# Mutational analysis of a minibinder against a DUF2470 domain

Target, from a DUF2470 domain-containing protein of Actinomycetes: MNPFTPDVVTAIMRHMNGDHADDCRVICQGLGRQPGATAAAMTGMDAAGMEFEATVDGAPVPVRVPFRATLTERRQVRAEAAWMYRESCALLGVTPRPDAS

Starting minibinder, 94 residues: MSRKEELLAEIERLLEEIAEILGANESSPEKGEKAIREFRAFKREIMEEARGMSEEQLEKLVKILKAQKGKVKRDKGITAQEMIFRLDWLIDAQ

Backbone model:
């Protein structure tokens, strides 16, 4: 059962794929265990995890990254996405991009 | 009025303008009313948090909101939920 409505999931996907496409790739490379991914897009989510389609050797590869806990609120999703990115950077040995606006 | 009070008033005004634009962008009055309600709930959260921000943080928030106001004017497909999630990221990044 997914506590996030389809319009909320669509909104999150649009943001992740528009403004954070590089984050999606890094998450798939690190926590998603696809270090050869050259691109990725978020394709869905539920309370337990986020789903991606990574491009590996020119082919689509489905990737699911579980959340650390069951999520029910939008700010939990944002916080978890930020953590997944930073943790994936640590796994890859790369410096996370600075938070700037 | 103090500088901080001026910045808070500007932030509240910008958030309300964004709510109205999001509502006007929807395809029906019912969807517009829903968009406004959703974004006003977010506005209340942001105003509570903003009262604890420094003047420097408030100045940055004004700049973020002005930019996002322009974006919702140009991209009529952005929904209230999408703008809320985008603003969560932008505000948290500062």
């Amino acid at each position: 059962m997914n506590p996030f409505t389809p319009d909320v999931v669509t909104a999150i996907m649009r943001h992740m794929n528009g403004d954070h496409a590089d984050d999606c790739r890094v998450i798939c490379q690190g926590l998603g265990r696809q270090p050869g991914a050259t691109a990725a897009a978020m394709t869905g989510m539920d309370a337990a995890g986020m789903e991606f389609e990574a491009t590996v050797d020119g082919a689509p590869v489905p990737v699911r990254v579980p959340f650390r806990a069951t999520l029910t609120e939008r700010r939990q999703v944002r916080a978890e996405a930020a953590w997944m990115y930073r943790e994936s950077c640590a796994l890859l040995g790369v410096t996370p991009r600075p938070d700037a606006s | 009025m103090s500088r901080k009070e001026e910045l808070l008033a500007e932030i509240e005004r910008l958030l309300e303008e964004i709510a109205e634009i999001l509502g006007a962008n929807e395809s029906s009055p019912e969807k517009g009313e829903k968009a406004i309600r959703e974004f006003r709930a977010f506005k209340r959260e942001i105003m509570e948090e903003a009262r604890g921000m420094s003047e420097e943080q408030l100045e940055k928030l004004v700049k973020i909101l002005k930019a996002q106001k322009g974006k919702v004017k140009r991209d009529k497909g952005i929904t209230a939920q999408e703008m809320i999630f985008r603003l969560d990221w932008l505000i948290d990044a500062q």

The site is largely helical. One stretch of the target presents D7, V8, A11, I12, R14, H15, M16, D19 and H20, another presents R74, R75, V77, R78, A81 and A82, and D99 lies in a loop near the C-terminus. The binder meets this surface with helix 4 and several charged residues of helix 2. All mutations are in the binder. Structures and binding effects are model predictions, and experiments might show otherwise.

## Design 1: A93E

A93, at the end of helix 4, rests against target D99. With A93E, predicted binding holds steady. The glutamate brings a like charge near D99, apparently at little cost at this edge of the interface. The starting sequence remains the working design.

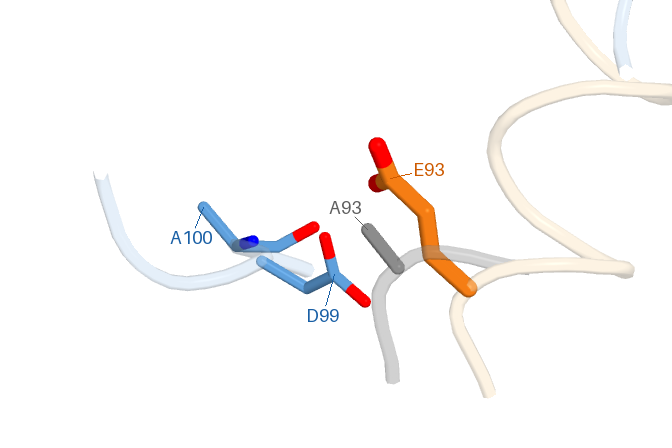
A93E near target D99, with the old side chain in gray, the new one in orange and target residues in blue. In every panel, a dashed line is a polar contact in that particular model; the discussion ignores those that don't recur across predictions.

## Design 2: D88M and A93Q

D88 in helix 4 forms salt bridges with target R74 and R75 and lies against R78, while A93 touches target D99. Predicted affinity after the two mutations is greatly improved, and this becomes the working design.

M88 packs against target R74 and R75, and Q93 grazes R78, D99 and S101. Binder Q81 gains a hydrogen bond to target R74, binder E45 loses its salt bridge there, and binder D92 switches its salt bridge from R78 to R75. Methionine may suit the aliphatic stems of the arginines, but neither mutation can be credited alone.

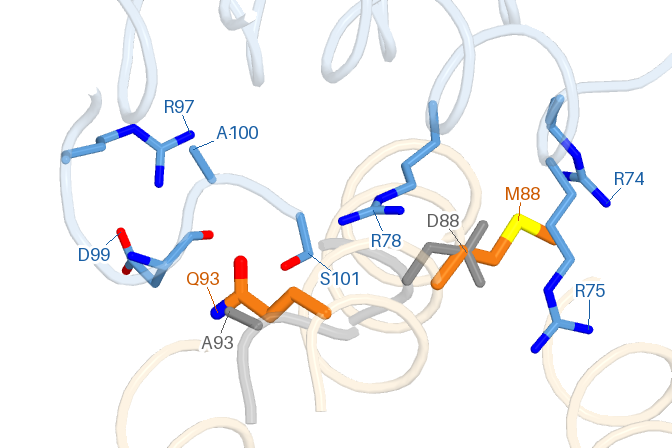
D88M and A93Q with target R74, R75, R78, D99 and S101.

## Design 3: Q93N

Q93 only brushes target R78, D99 and S101. The Q93N variant is expected to bind more weakly than the working design. The shorter amide settles against target S101, and binder D92 regains its salt bridge to R78. These contacts do not explain the loss. Q93 stays.

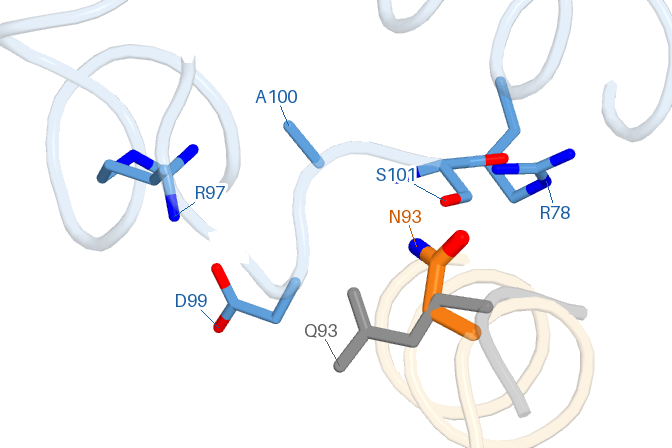
Q93N near target R78, D99 and S101.

## Design 4: W89K

W89 in helix 4 spans both stretches of the site, contacting target H15, M16, H20, R78 and A81. In the predictions, W89K falls far behind the working design and cannot be placed reliably on the target. A flexible cation probably cannot replace the broad indole ring, especially beside target R78. W89 is retained.

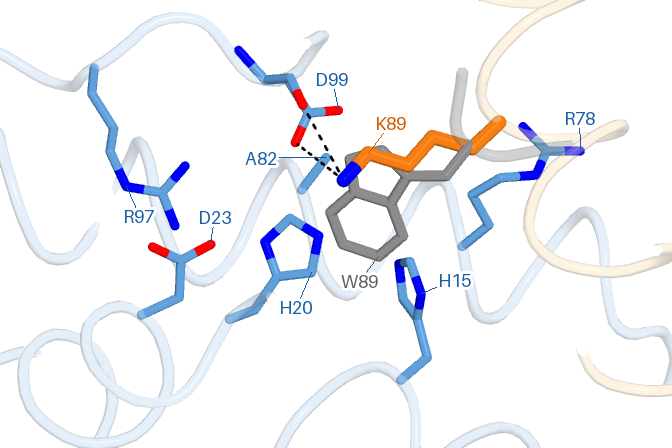
W89K with target H15, H20, R78 and A82.

## Design 5: W89Q and Q93H

This pair replaces the same tryptophan and the glutamine that skims the target's C-terminal loop. It is predicted to reduce affinity sharply, again leaving the binding mode uncertain, and is discarded. Loss of the indole is the likely cause given design 4, although Q93H may contribute.

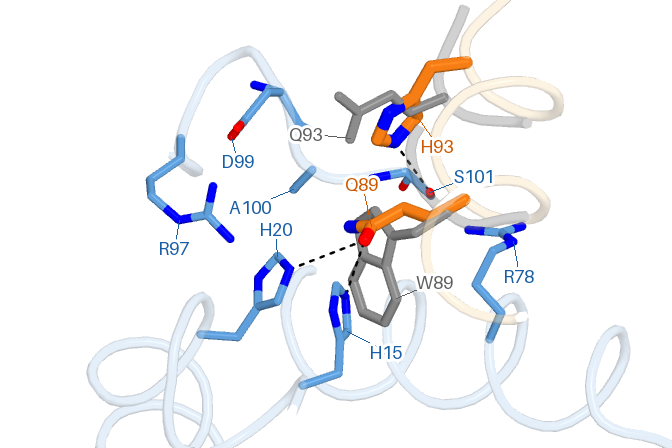
W89Q and Q93H with target H15, H20, R78 and D99.

## Design 6: E82D

E82 in helix 4 lies against target A11 and R14 and forms a salt bridge with R14. With E82D, modelled binding improves. Aspartate keeps the salt bridge and gives up the packing. A shorter acid may pair with the arginine at a lower cost in flexibility. E82D joins the working design.

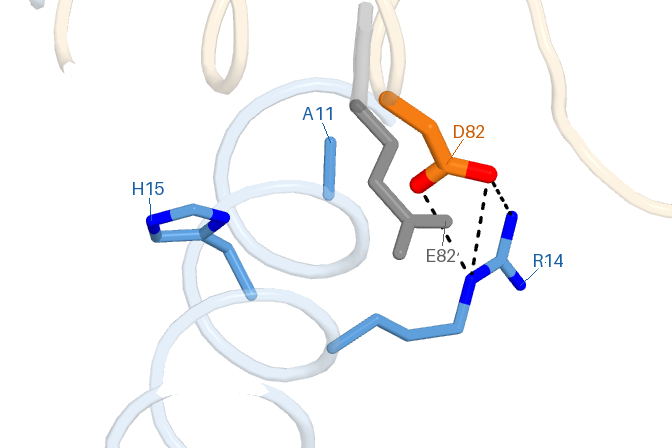
E82D with target A11, R14 and H15.

## Design 7: R86I

R86 in helix 4 packs against target H15 and pairs with D19. Computed affinity after R86I is essentially unchanged. Isoleucine keeps the H15 contact but loses the salt bridge. Binder W89 trades target M16 for A82, D92 pairs with target R78, and Q93 hydrogen-bonds to the backbone of target D99, which may together compensate. R86 stays.

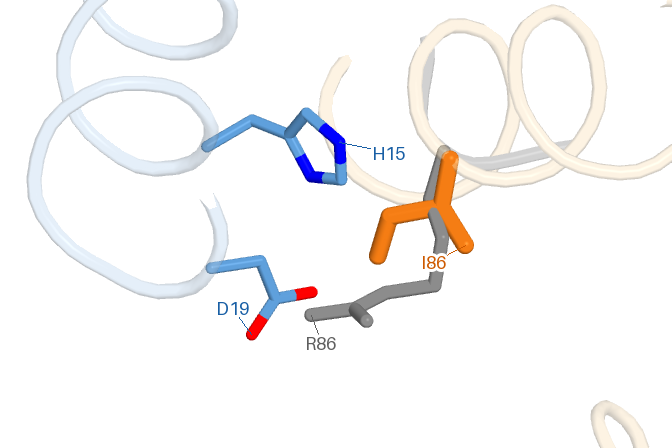
R86I with target H15 and D19.

## Design 8: F85N

F85 in helix 4 sits among target I12, H15, R74 and R78. The F85N variant is predicted to bind far more weakly than the working design. Asparagine reaches only I12 and R74, and binder R86 loses contact with target H15. A small polar group probably leaves this partly hydrophobic space underfilled. F85 is retained.

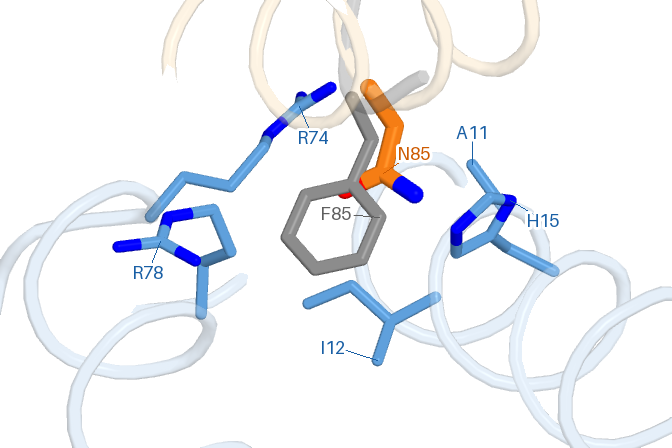
F85N with target I12, H15, R74 and R78.

## Design 9: I91M

I91 in helix 4 makes only glancing contact with target R75. I91M underperforms the working design by a wide computed margin and is dropped. Methionine has no persistent target contact, which hardly explains so large a loss. The isoleucine may instead support the binder's own fold.

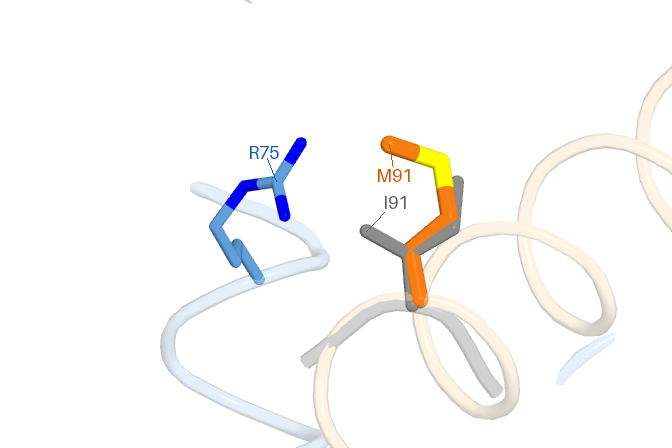
I91M near target R75.

## Design 10: F85Q and Q93R

F85 contacts target I12, H15, R74 and R78, and Q93 lies lightly against the C-terminal loop. The predictions class this pair as strongly affinity-reducing, so it is not kept.

Q85 touches target I12 and H15 and hydrogen-bonds to R74, but misses R78. R93 gains a salt bridge and a backbone hydrogen bond with target D99, while approaching the like-charged R97. As in design 8, the new polar contacts seem not to repay the lost ring, though the two mutations are not separated here.

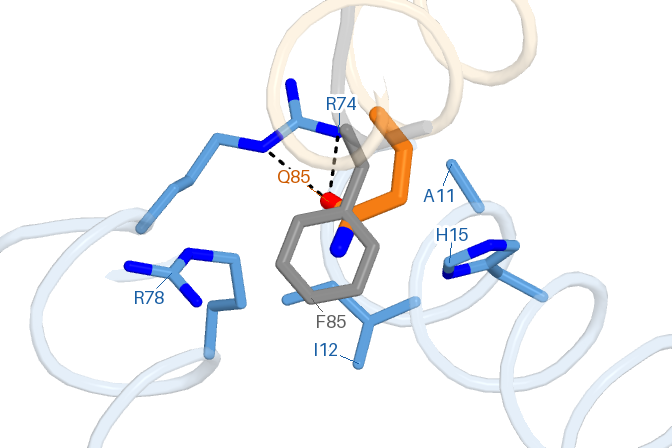
F85Q with target I12, H15, R74 and R78.

## Design 11: R86K

R86 contacts target H15 and forms a salt bridge with D19. With R86K, expected binding strengthens, and the mutation enters the working design. Lysine preserves both interactions. Its slimmer tip may fit better, but the contacts themselves do not account for the gain.

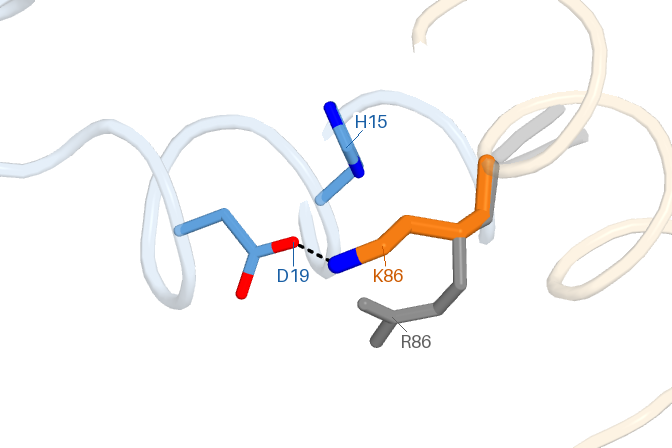
R86K with target H15 and D19.

## Design 12: E49F and I84E

E49 in helix 2 forms a salt bridge with target R75, and I84 in helix 4 grazes target R74. Predicted affinity after both mutations is greatly reduced, and neither is kept.

F49 packs against R75 and E84 pairs with R74, while binder K34 loses its salt bridge to target D7 and binder Q81 leaves target V8. These more distant losses suggest a shift in how the binder sits, which cannot be assigned to either mutation.

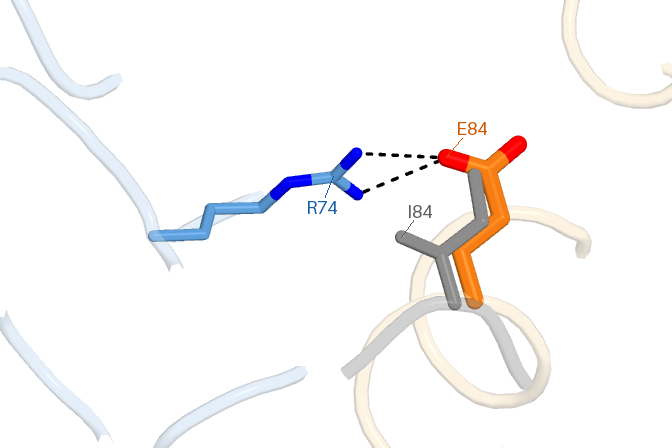
I84E with target R74.

## Design 13: I84L

I84, at the fringe of target R74, is now replaced on its own. The I84L variant binds far more weakly than the working design in the model. Leucine touches R74 just as lightly, so target contacts offer no explanation. Moving the side-chain branch may disturb packing within the binder. I84 stays.

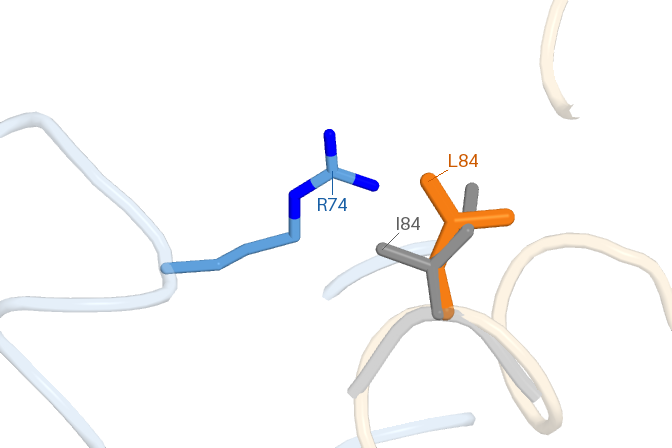
I84L with target R74.

## Design 14: K86V

K86 lies against target H15 and pairs with D19. K86V ranks below the working design in predicted binding and is set aside. Valine keeps the H15 contact but loses the salt bridge, and binder W89 gives up its M16 contact and H20 hydrogen bond while gaining others at H15 and A82. The charge pair probably helps without being essential, since isoleucine matches arginine in design 7.

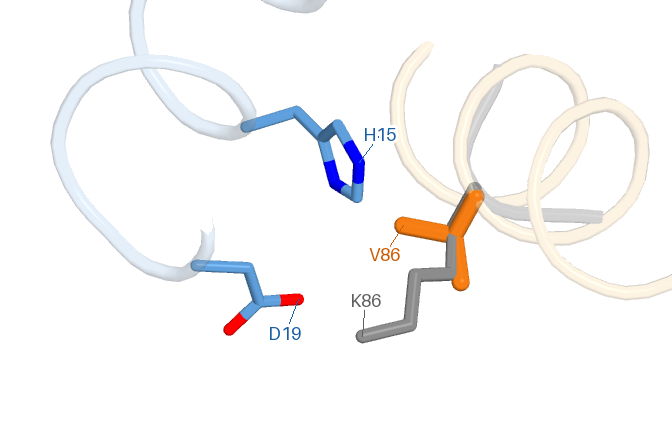
K86V with target H15 and D19.

## Design 15: Q81N

Q81 in helix 4 touches target V8 and hydrogen-bonds to R74. Q81N is predicted to enhance affinity and is carried into the working design.

Asparagine keeps the hydrogen bond and releases V8, and binder E38 no longer sits near the like-charged target D7. Binder W89 shifts much as in design 14, so that shift alone is unlikely to explain the gain. The shorter amide and the relieved repulsion may both help.

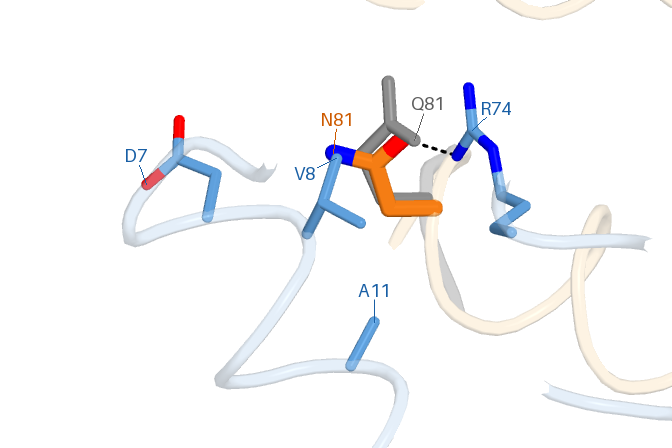
Q81N with target D7, V8, A11 and R74.

## Design 16: D92Y

D92 in helix 4 now forms salt bridges with target R75 and R78 and packs against R78. With D92Y, computed binding weakens. Tyrosine keeps the packing but loses both charge pairs, suggesting that this part of the arginine cluster prefers an acid. D92 is retained.

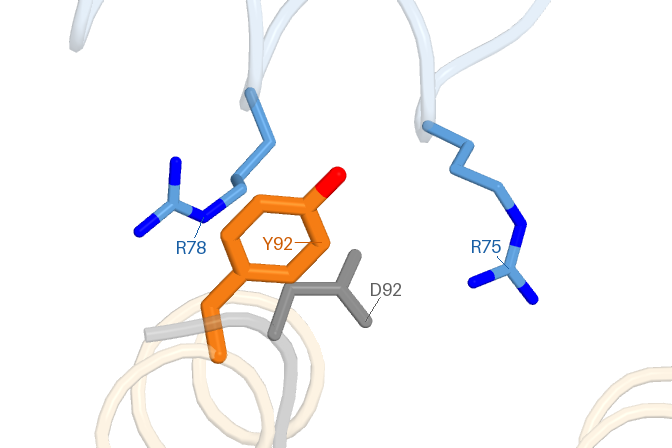
D92Y with target R75 and R78.

## Design 17: F85K

The F85 ring contacts target I12, H15, R74 and R78. Modelled affinity after F85K is sharply reduced, and no dependable binding mode emerges. Lysine removes the aromatic surface and would put a positive charge near two target arginines, both probably unfavorable. F85 stays.

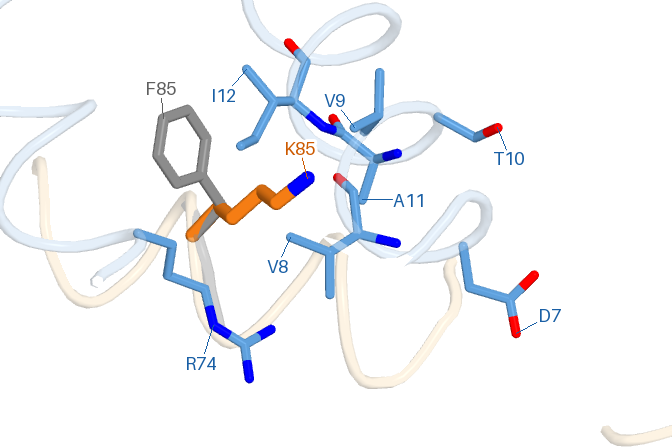
F85K laid onto the earlier design's pose, with target V8, A11, I12 and R74.

## Design 18: I84V

In the working design, I84 now packs against target R74. The I84V variant has predicted binding on par with it, and valine keeps that contact. Valine shares the β-branch of isoleucine, whereas leucine does not, so shape may matter more than size here. The working design is unchanged.

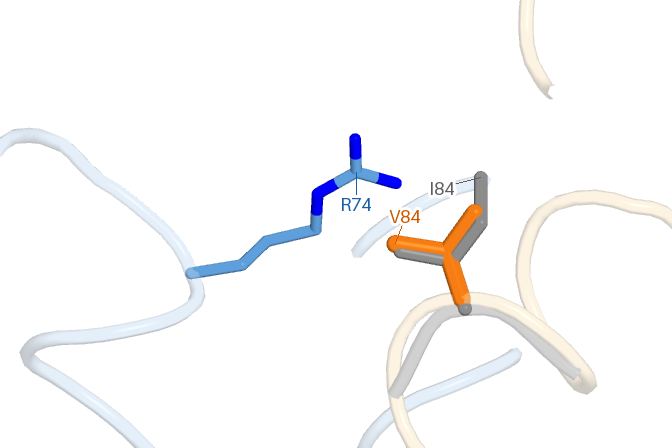
I84V with target R74.

## Design 19: N81T

N81 hydrogen-bonds to target R74. N81T falls far short of the working design in the predictions and is not adopted. Threonine loses the hydrogen bond and lies against target V8 and A11, while binder E38 gains a salt bridge to R74. Glutamine and asparagine both make that hydrogen bond, so an amide directed at R74 appears to matter more than nonpolar contact.

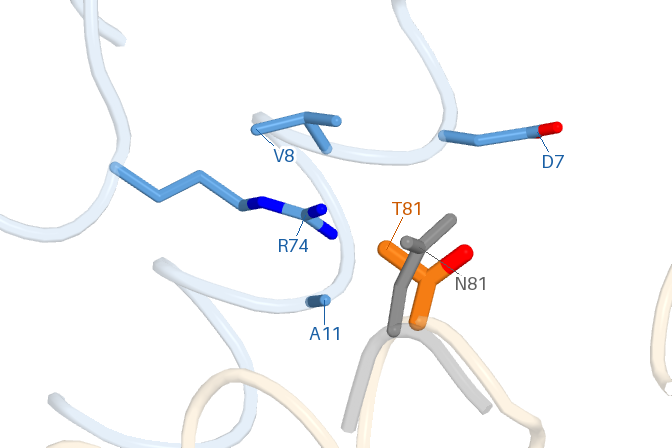
N81T with target D7, V8, A11 and R74.

## What the target favors

The best sequence is design 15, which carries Q81N, E82D, R86K, D88M and A93Q. It has a confidently modelled interface and is predicted to bind far better than the starting minibinder.

Final sequence: MSRKEELLAEIERLLEEIAEILGANESSPEKGEKAIREFRAFKREIMEEARGMSEEQLEKLVKILKAQKGKVKRDKGITANDMIFKLMWLIDQQ

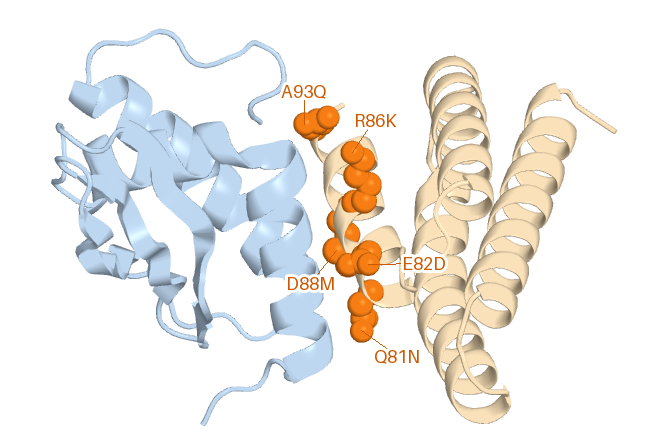
The final complex, with the target in pale blue, the binder in pale orange and side chains that differ from the start as orange spheres.

The predictions favor an aromatic core on helix 4, with F85 against target I12, H15, R74 and R78, and W89 against target H15, H20, R78, A81 and A82. Around it they favor compact polar partners: N81 for target R74, D82 for R14, K86 for H15 and D19, and D92 for R75 and R78. M88 against the target arginines is favored together with Q93, although their separate contributions are unknown. Helix 2 adds salt bridges from K34 to target D7 and from E45 and E49 to target R75.

The predictions disfavor polar or charged replacements at binder positions 85 and 89, threonine at 81, valine at 86, tyrosine at 92 and asparagine at 93. Light contact does not make a position free to change: the predictions favor isoleucine or valine over leucine at 84, and isoleucine over methionine at 91.